# Fitting a helical minibinder to a streptococcal transposase protein

The site on this target, a Streptococcus protein annotated as a Bacillus transposase, is a long helical strip of leucine, isoleucine and phenylalanine, bordered by charged and polar groups. A binder must cover the greasy surface without stranding those groups away from water or a partner. Our starting point is a two-helix minibinder of 85 residues.

Target sequence: MGVTYSAAESKALIQAMTNNIQIANEITDRLSSGCDHLIASLDSGELQGAAYTAGKGLFTAIIIPSIKKLQAAIDAIQVELTTYSKGRCSDFQIRNPGS

Starting binder: MLKKLLKAAIKLWELLKKFRKEFEKSVSKFYDALAKSGDPGARKAAAAIKDLQEEYTRLFKKFDREFAKTIEALKKLSSSEESSQ

A model of the two together, with the target as the first chain:
């Protein structure tokens, strides 16, 4: 005798996670664009010397690669969520109407 | 299914937490370099970084709000499963 929960509750949770993933995608997209604009500004010669070297190195070698890794990992989580929401979980004791 | 959703939520949180630490550390290093610099462009660079930090802060505040709702919903259903005893 397990605890059951409604299909509406499951759908609401999947939607909540989808919203979180959508915000996470917005973060990576917006920060990536902001970094690109900053790099273009640095490359235009507006910043010189040690501050240029530090800024460009941090963004090109650390931040931008971290954003790309994060984007890939979020995409993988989205695939997991999509697979779950398609409901091919015939191994569970969730009752379905006959069909 | 609750277990899969909880695992995904934790994975997402941990990924973002690690990224936030690296981003904040890197930006702090850049601000330190700008503070020591006499370069003519340092003021413009500081403004651009500040704009990026503000957008970063706003976006993550939005995420934290929505994620808290998701976690509360997951805890509520998890408690329902356990209360059946």
């Amino acid at each position: 005798m397990g605890v059951t929960y409604s299909a509406a509750e499951s759908k609401a949770l999947i939607q909540a996670m989808t919203n979180n993933i959508q915000i996470a995608n917005e973060i990576t997209d917006r920060l990536s664009s902001g970094c690109d604009h900053l790099i273009a500004s640095l490359d235009s010669g507006e910043l010189q010397g040690a501050a240029y070297t530090a800024g460009k190195g941090l963004f090109t070698a650390i931040i931008i690669p971290s954003i790309k890794k994060l984007q890939a990992a979020i995409d993988a989580i989205q695939v997991e969520l999509t697979t779950y929401s398609k409901g091919r979980c015939s191994d569970f004791q969730i009752r379905n109407p006959g069909s | 299914m609750l277990k899969k959703l909880l695992k995904a939520a934790i994975k997402l949180w941990e990924l973002l937490k690690k990224f936030r630490k690296e981003f904040e550390k890197s930006v702090s290093k850049f601000y330190d370099a700008l503070a020591k610099s006499g370069d003519p462009g340092a003021r413009k660079a500081a403004a651009a970084i500040k704009d990026l930090q503000e957008e970063y802060t706003r976006l993550f505040k939005k995420f934290d709000r929505e994620f808290a709702k998701t976690i509360e919903a997951l805890k509520k259903l998890s408690s329902s499963e356990e209360s059946s005893q």

All structures and binding outcomes here are computed predictions, not laboratory measurements. Each design is built on and compared with the parent, the best binder so far. Swapped residues belong to the binder, and the partners they touch to the target.

## The hydrophobic patch around target Phe59

The first design is L52F+L59Y+E66S. Binder Leu52 lies against target Gly34 and Phe59, Leu59 against Glu26, Ile27 and Arg30, and Glu66 against Ile23. It underperforms in silico. Phe52 shifts to Leu31, Gly34 and Cys35, while Tyr59 hydrogen-bonds to Glu26 and Ser66 to Asn20. Losing contact with target Phe59 may outweigh these bonds.

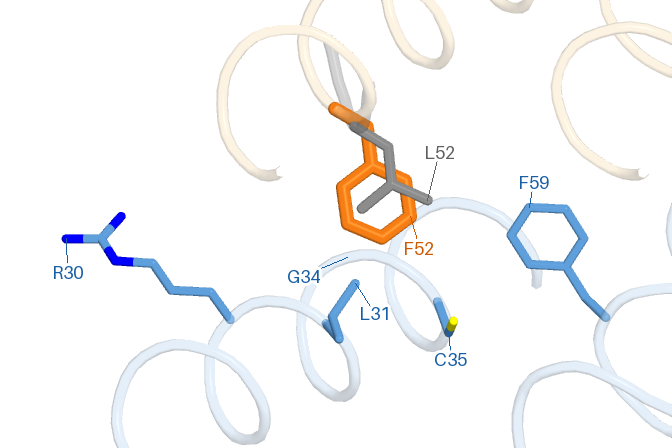
L52F near target Leu31, Gly34, Cys35 and Phe59, with the old side chain gray, the new one orange and target residues blue. These views use one predicted model apiece and draw its polar contacts as dashes; some don't hold up in repeat predictions, and the text doesn't count them.

S26T+A73M alters Ser26, which rests on target Ile63, and Ala73, which grazes Leu13. The design ties with the parent. Thr26 adds Leu58 and Phe59, and Met73 settles on Leu13, so extra contact need not improve a prediction.

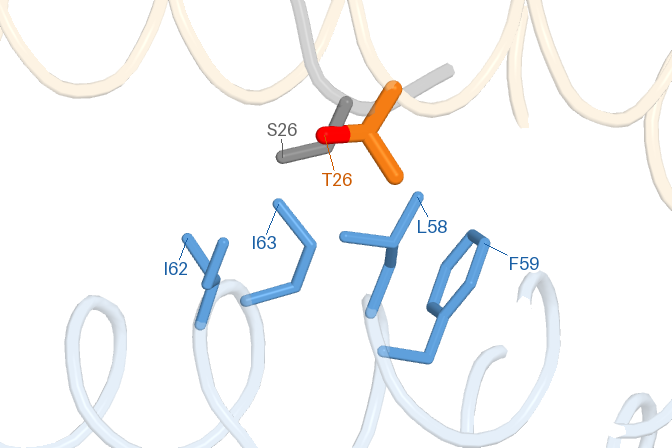
S26T beside target Leu58, Phe59 and Ile63.

In M1I+S26L+F67Q, the original residues meet target Tyr84, Ile63 and, faintly, Asn20, respectively. This design underperforms by a wide margin. Ile1 keeps Tyr84, Leu26 spreads over Leu58, Ile62 and Ile63, and Gln67 still skims Asn20. These contacts leave the drop unexplained.

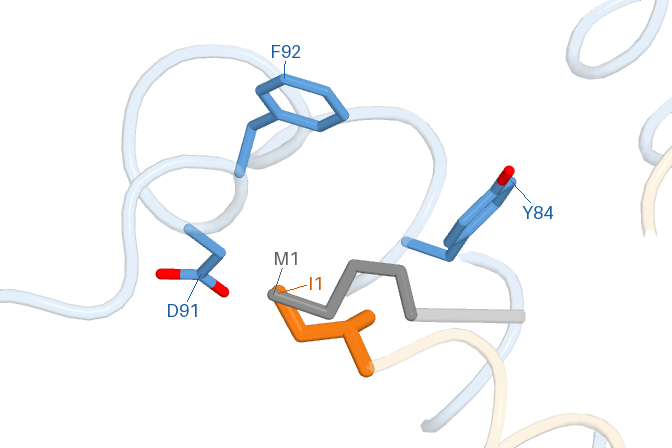
M1I near target Tyr84, with the old binder laid onto the new pose.

S26A+F30V+L52Q changes Ser26 on target Ile63, Phe30 on Gly55 and Phe59, and Leu52 on Gly34 and Phe59. In silico it underperforms badly. Ala26 adds Leu58 and Val30 keeps both partners, but Gln52 finds no stable contact. A polar amide probably suits this greasy patch poorly.

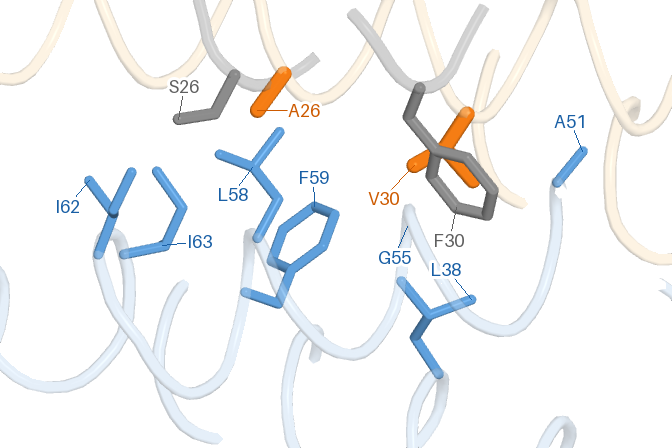
F30V and S26A against target Gly55, Leu58, Phe59 and Ile63.

Next, F30S+E55D+S80K replaces Phe30 on target Gly55 and Phe59, Glu55 in its salt bridge with Arg30, and Ser80, which has no regular partner. The design underperforms. Ser30 hydrogen-bonds to the Gly55 backbone, the shorter Asp55 scarcely reaches Arg30, and Lys80 meets Thr4. The lost ring and salt bridge are both plausible costs.

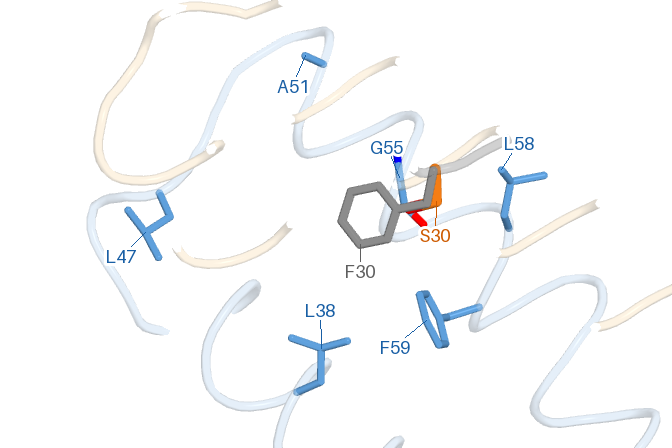
F30S near target Gly55 and Phe59.

## The binder's N-terminus and the middle of the interface

M1Y+G41L+L59V involves Met1 on target Tyr84, Gly41 brushing Leu47, and Leu59 on Glu26, Ile27 and Arg30. It underperforms severely. The complex cannot be modelled with confidence, so contacts offer no explanation, though bulk in place of glycine could disturb the turn between the binder's helices.

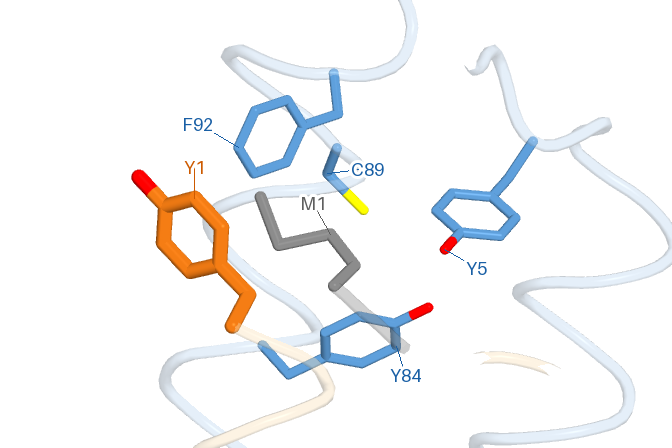
M1Y with target Tyr5, Tyr84 and Phe92.

L5K+L52Q removes two leucines: Leu5 covers target Leu13, Ile14 and Tyr84, and Leu52 covers Gly34 and Phe59. The result heavily underperforms the parent. Lys5 retains only Tyr84, and Gln52 again lacks a partner. Trading hydrophobic cover for polar groups is the likely cause, although neither swap is isolated.

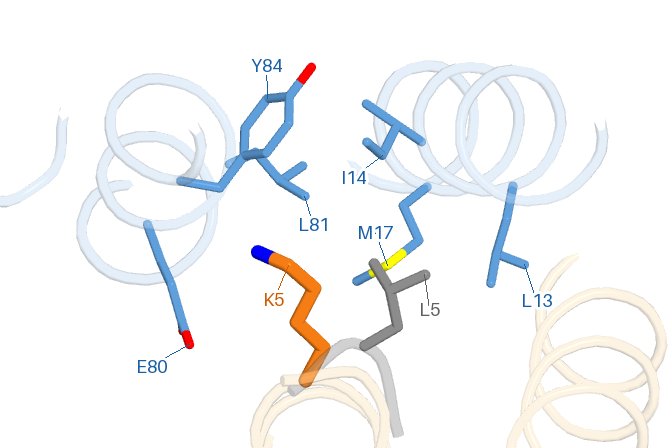
L5K near target Leu13, Ile14 and Tyr84.

F19L+S84A changes Phe19, nestled among target Leu31, Ser66, Ile67 and Leu70, and Ser84, which makes no lasting contact. Predicted performance is about level. Leu19 touches Leu31, Ile63 and Leu70, apparently filling enough of the pocket, while Ala84 stays free.

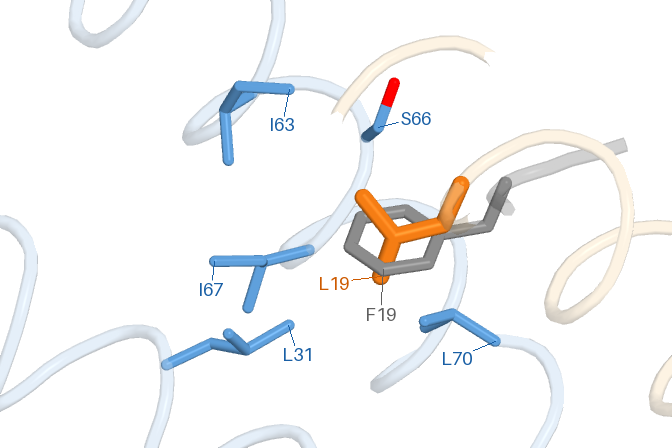
F19L among target Leu31, Ile63 and Leu70.

M1S+K11R+E66S acts on Met1 at target Tyr84, Glu66 at Ile23, and Lys11, which lies on Ile77 and pairs with Glu80. The design outperforms in silico and becomes the parent, carrying all three swaps forward. Ser1 only grazes Tyr84, Arg11 preserves both interactions, and Ser66 hydrogen-bonds to Asn19 and Asn20. A small hydroxyl plausibly suits these amides, but E66S also appears in the underperforming first design, so it guarantees nothing.

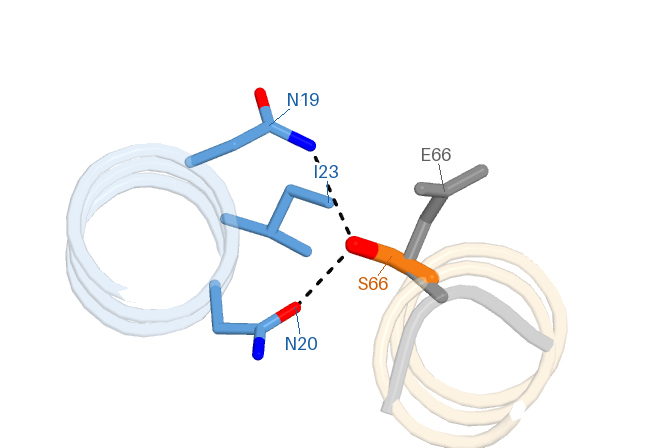
E66S beside target Asn19, Asn20 and Ile23.

## Hydrophobic side chains along both binder helices

S1I+L34V+I49D changes Ser1, barely at target Tyr84, Leu34 on Leu47, and Ile49 on Leu38 and Phe59. It underperforms drastically, and no reliable complex emerges. Forcing aspartate's charge against hydrophobic residues is a reasonable suspect, though there are no contacts to check.

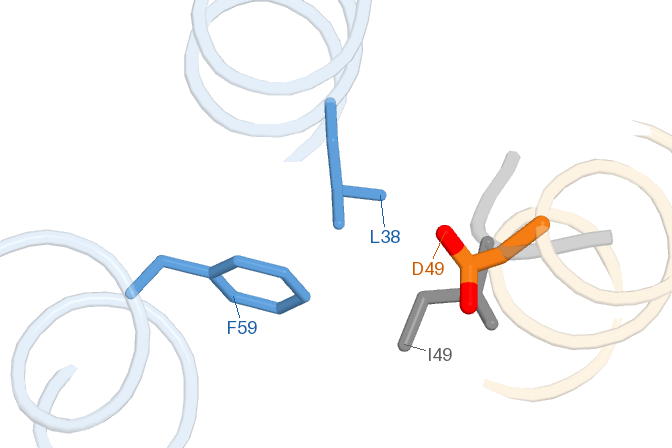
I49D near target Leu38 and Phe59.

With L12M+L52F, the starting contacts are Leu12 on target Asn20, Ile21 and Ile77, and Leu52 on Gly34 and Phe59. This design underperforms in silico. Met12 moves to Ala73, Ile74 and Ile77, and Phe52 again gives up Phe59 for Leu31 and Cys35. The repeat suggests that a ring fits position 52 less well than leucine.

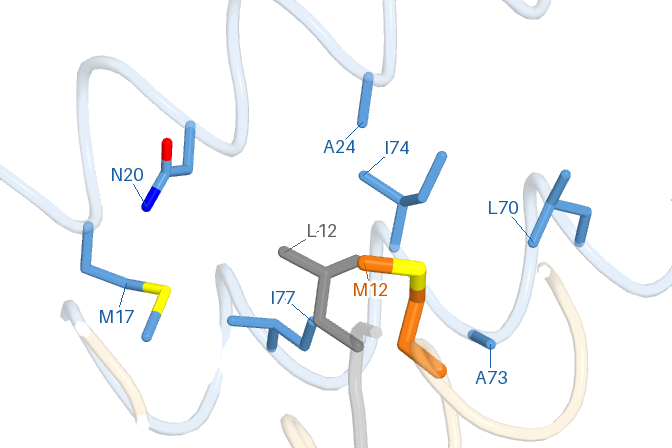
L12M near target Asn20, Ala73, Ile74 and Ile77.

F19I+R58A replaces Phe19, in its pocket of target Leu31, Ser66, Ile67 and Leu70, and Arg58, which pairs with Glu26 but sits near the like-charged Arg30. The parent outperforms it. Ile19 keeps only Ser66 and Leu70, and Ala58 loses touch with the target. Isoleucine may miss the Leu31 side of the pocket, or the lost salt bridge may matter.

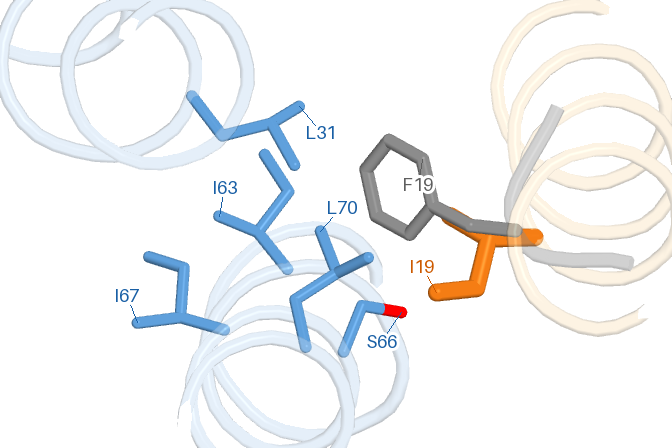
F19I among target Leu31, Ser66, Ile67 and Leu70.

L16V+S26T+K44E alters Leu16 on target Leu70, Ser26 on Leu58 and Ile63, and Lys44, which skims Glu46. The prediction hardly moves. Val16 draws back from Leu70, Thr26 adds Phe59, and Glu44 has no partner. These positions seem to tolerate such changes.

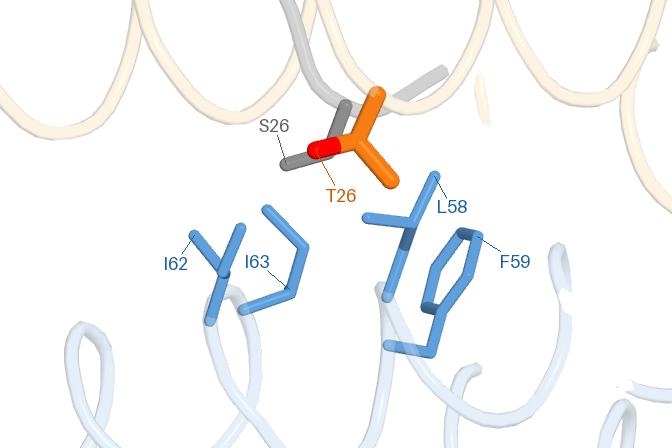
S26T next to target Leu58, Phe59 and Ile63.

F19L+L52I+Y56F revisits Phe19 in its pocket around target Leu70 and Leu52 on Gly34 and Phe59, along with Tyr56 on Leu31. It underperforms sharply. Leu19 now touches just Ile63 and Leu70, Ile52 exchanges Phe59 for Leu38, and Phe56 keeps Leu31. Since the earlier parent tolerated F19L, suspicion falls on isoleucine's branching, the missing tyrosine hydroxyl, or the combination.

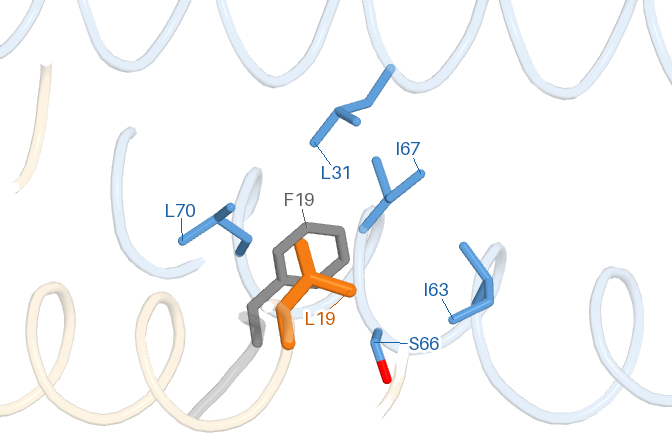
F19L with target Leu31, Ile63 and Leu70.

## The charged rim and the ends of the strip

L34F+L59R changes Leu34, on target Leu47, and Leu59, which lies across Glu26, Ile27, Arg30 and Leu31. It outperforms in silico, and both swaps pass into the new parent. Phe34 rests on Ala51 and Gly55, whose small size leaves room for a ring. Arg59 forms a salt bridge with Glu26 while still touching Ile27. Arginine can offer both a hydrocarbon stem and a positive charge, unlike the tyrosine and valine tried there, but either swap could supply the gain.

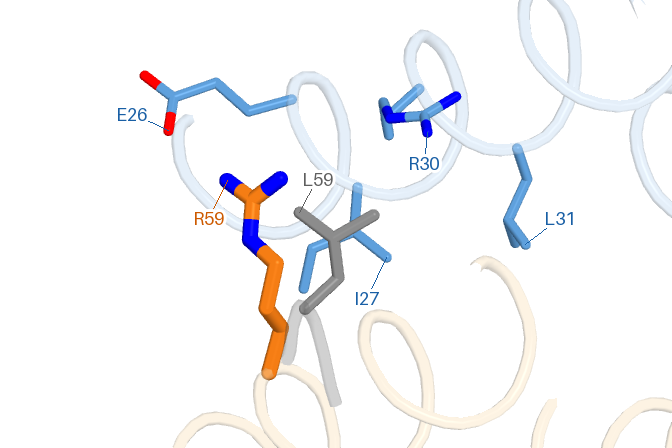
L59R beside target Glu26, Ile27 and Arg30.

A73M+S80K enlarges Ala73, just reaching target Leu13, and the unpartnered Ser80. The design runs even with the parent. Met73 contacts Leu13, while Lys80 touches Thr4 and Tyr5 and forms a salt bridge with Glu9. Exposed contacts near a chain end may be worth little.

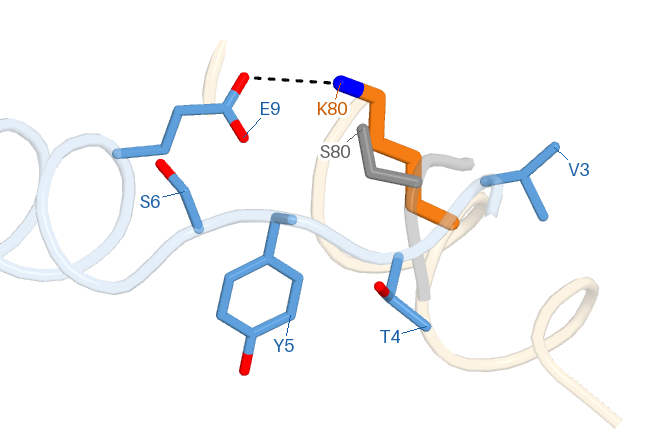
S80K near target Thr4, Tyr5 and Glu9.

L15F+L77T+E81L replaces Leu15, loosely near target Lys69, Leu70 and Ala73, Leu77 on Glu9 and Leu13, and Glu81, grazing Tyr84. In silico it underperforms by a large margin. Phe15 engages Lys69 and Leu70, Thr77 keeps only Leu13, and Leu81 finds no partner. Binder Phe19 also loses Ile63, so the bulkier Phe15 may disturb the core, or threonine may weaken the helix end.

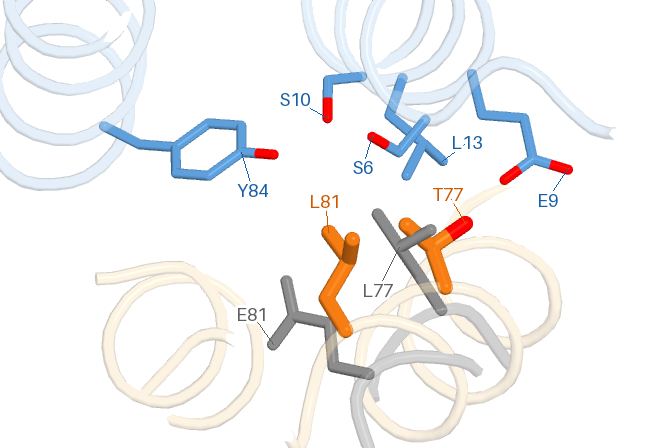
L77T and E81L with target Glu9, Leu13 and Tyr84.

## What the target asks of a binder

The best design overall combines M1S+K11R+L34F+L59R+E66S. It outperforms the start in silico, with a confidently modelled interface.

Final binder: SLKKLLKAAIRLWELLKKFRKEFEKSVSKFYDAFAKSGDPGARKAAAAIKDLQEEYTRRFKKFDRSFAKTIEALKKLSSSEESSQ

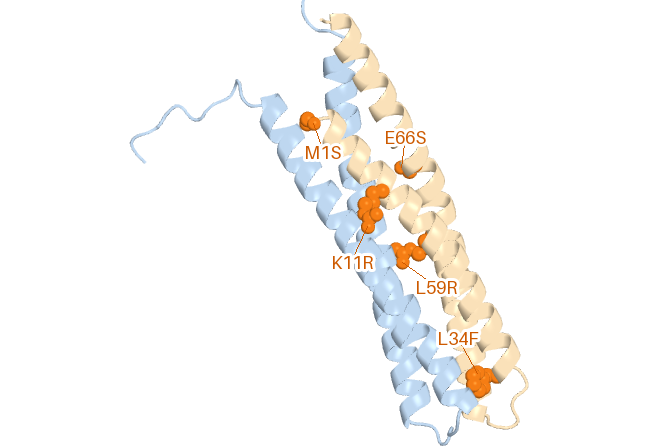
The whole final complex, with the target pale blue, the binder pale orange and side chains differing from the start as orange spheres.

The predictions favor continuous hydrophobic cover. Binder Phe19 fills the pocket around target Leu31 and Leu70, where leucine can sometimes serve. Phe30 and Ile49 cover target Leu38 and Phe59, with Phe34 over Ala51 and Gly55. Leu52 sits over target Gly34, and every design replacing it underperforms, although always alongside other swaps. Binder Leu5, Leu12 and Leu77 extend the cover toward the opposite end.

At the rim, the predictions favor complementary polar groups: binder Glu55 for target Arg30, Arg59 for Glu26, and the hydroxyls of Ser66 and Thr70 for Asn20.

They disfavor designs with polar or charged residues at binder positions 5, 30, 49 and 52, or with isoleucine at 19 or 52. Extra contacts from Thr26, Met73 or Lys80 bring no predicted gain, so preserving the core and matching the rim's chemistry appear to matter more than adding contacts.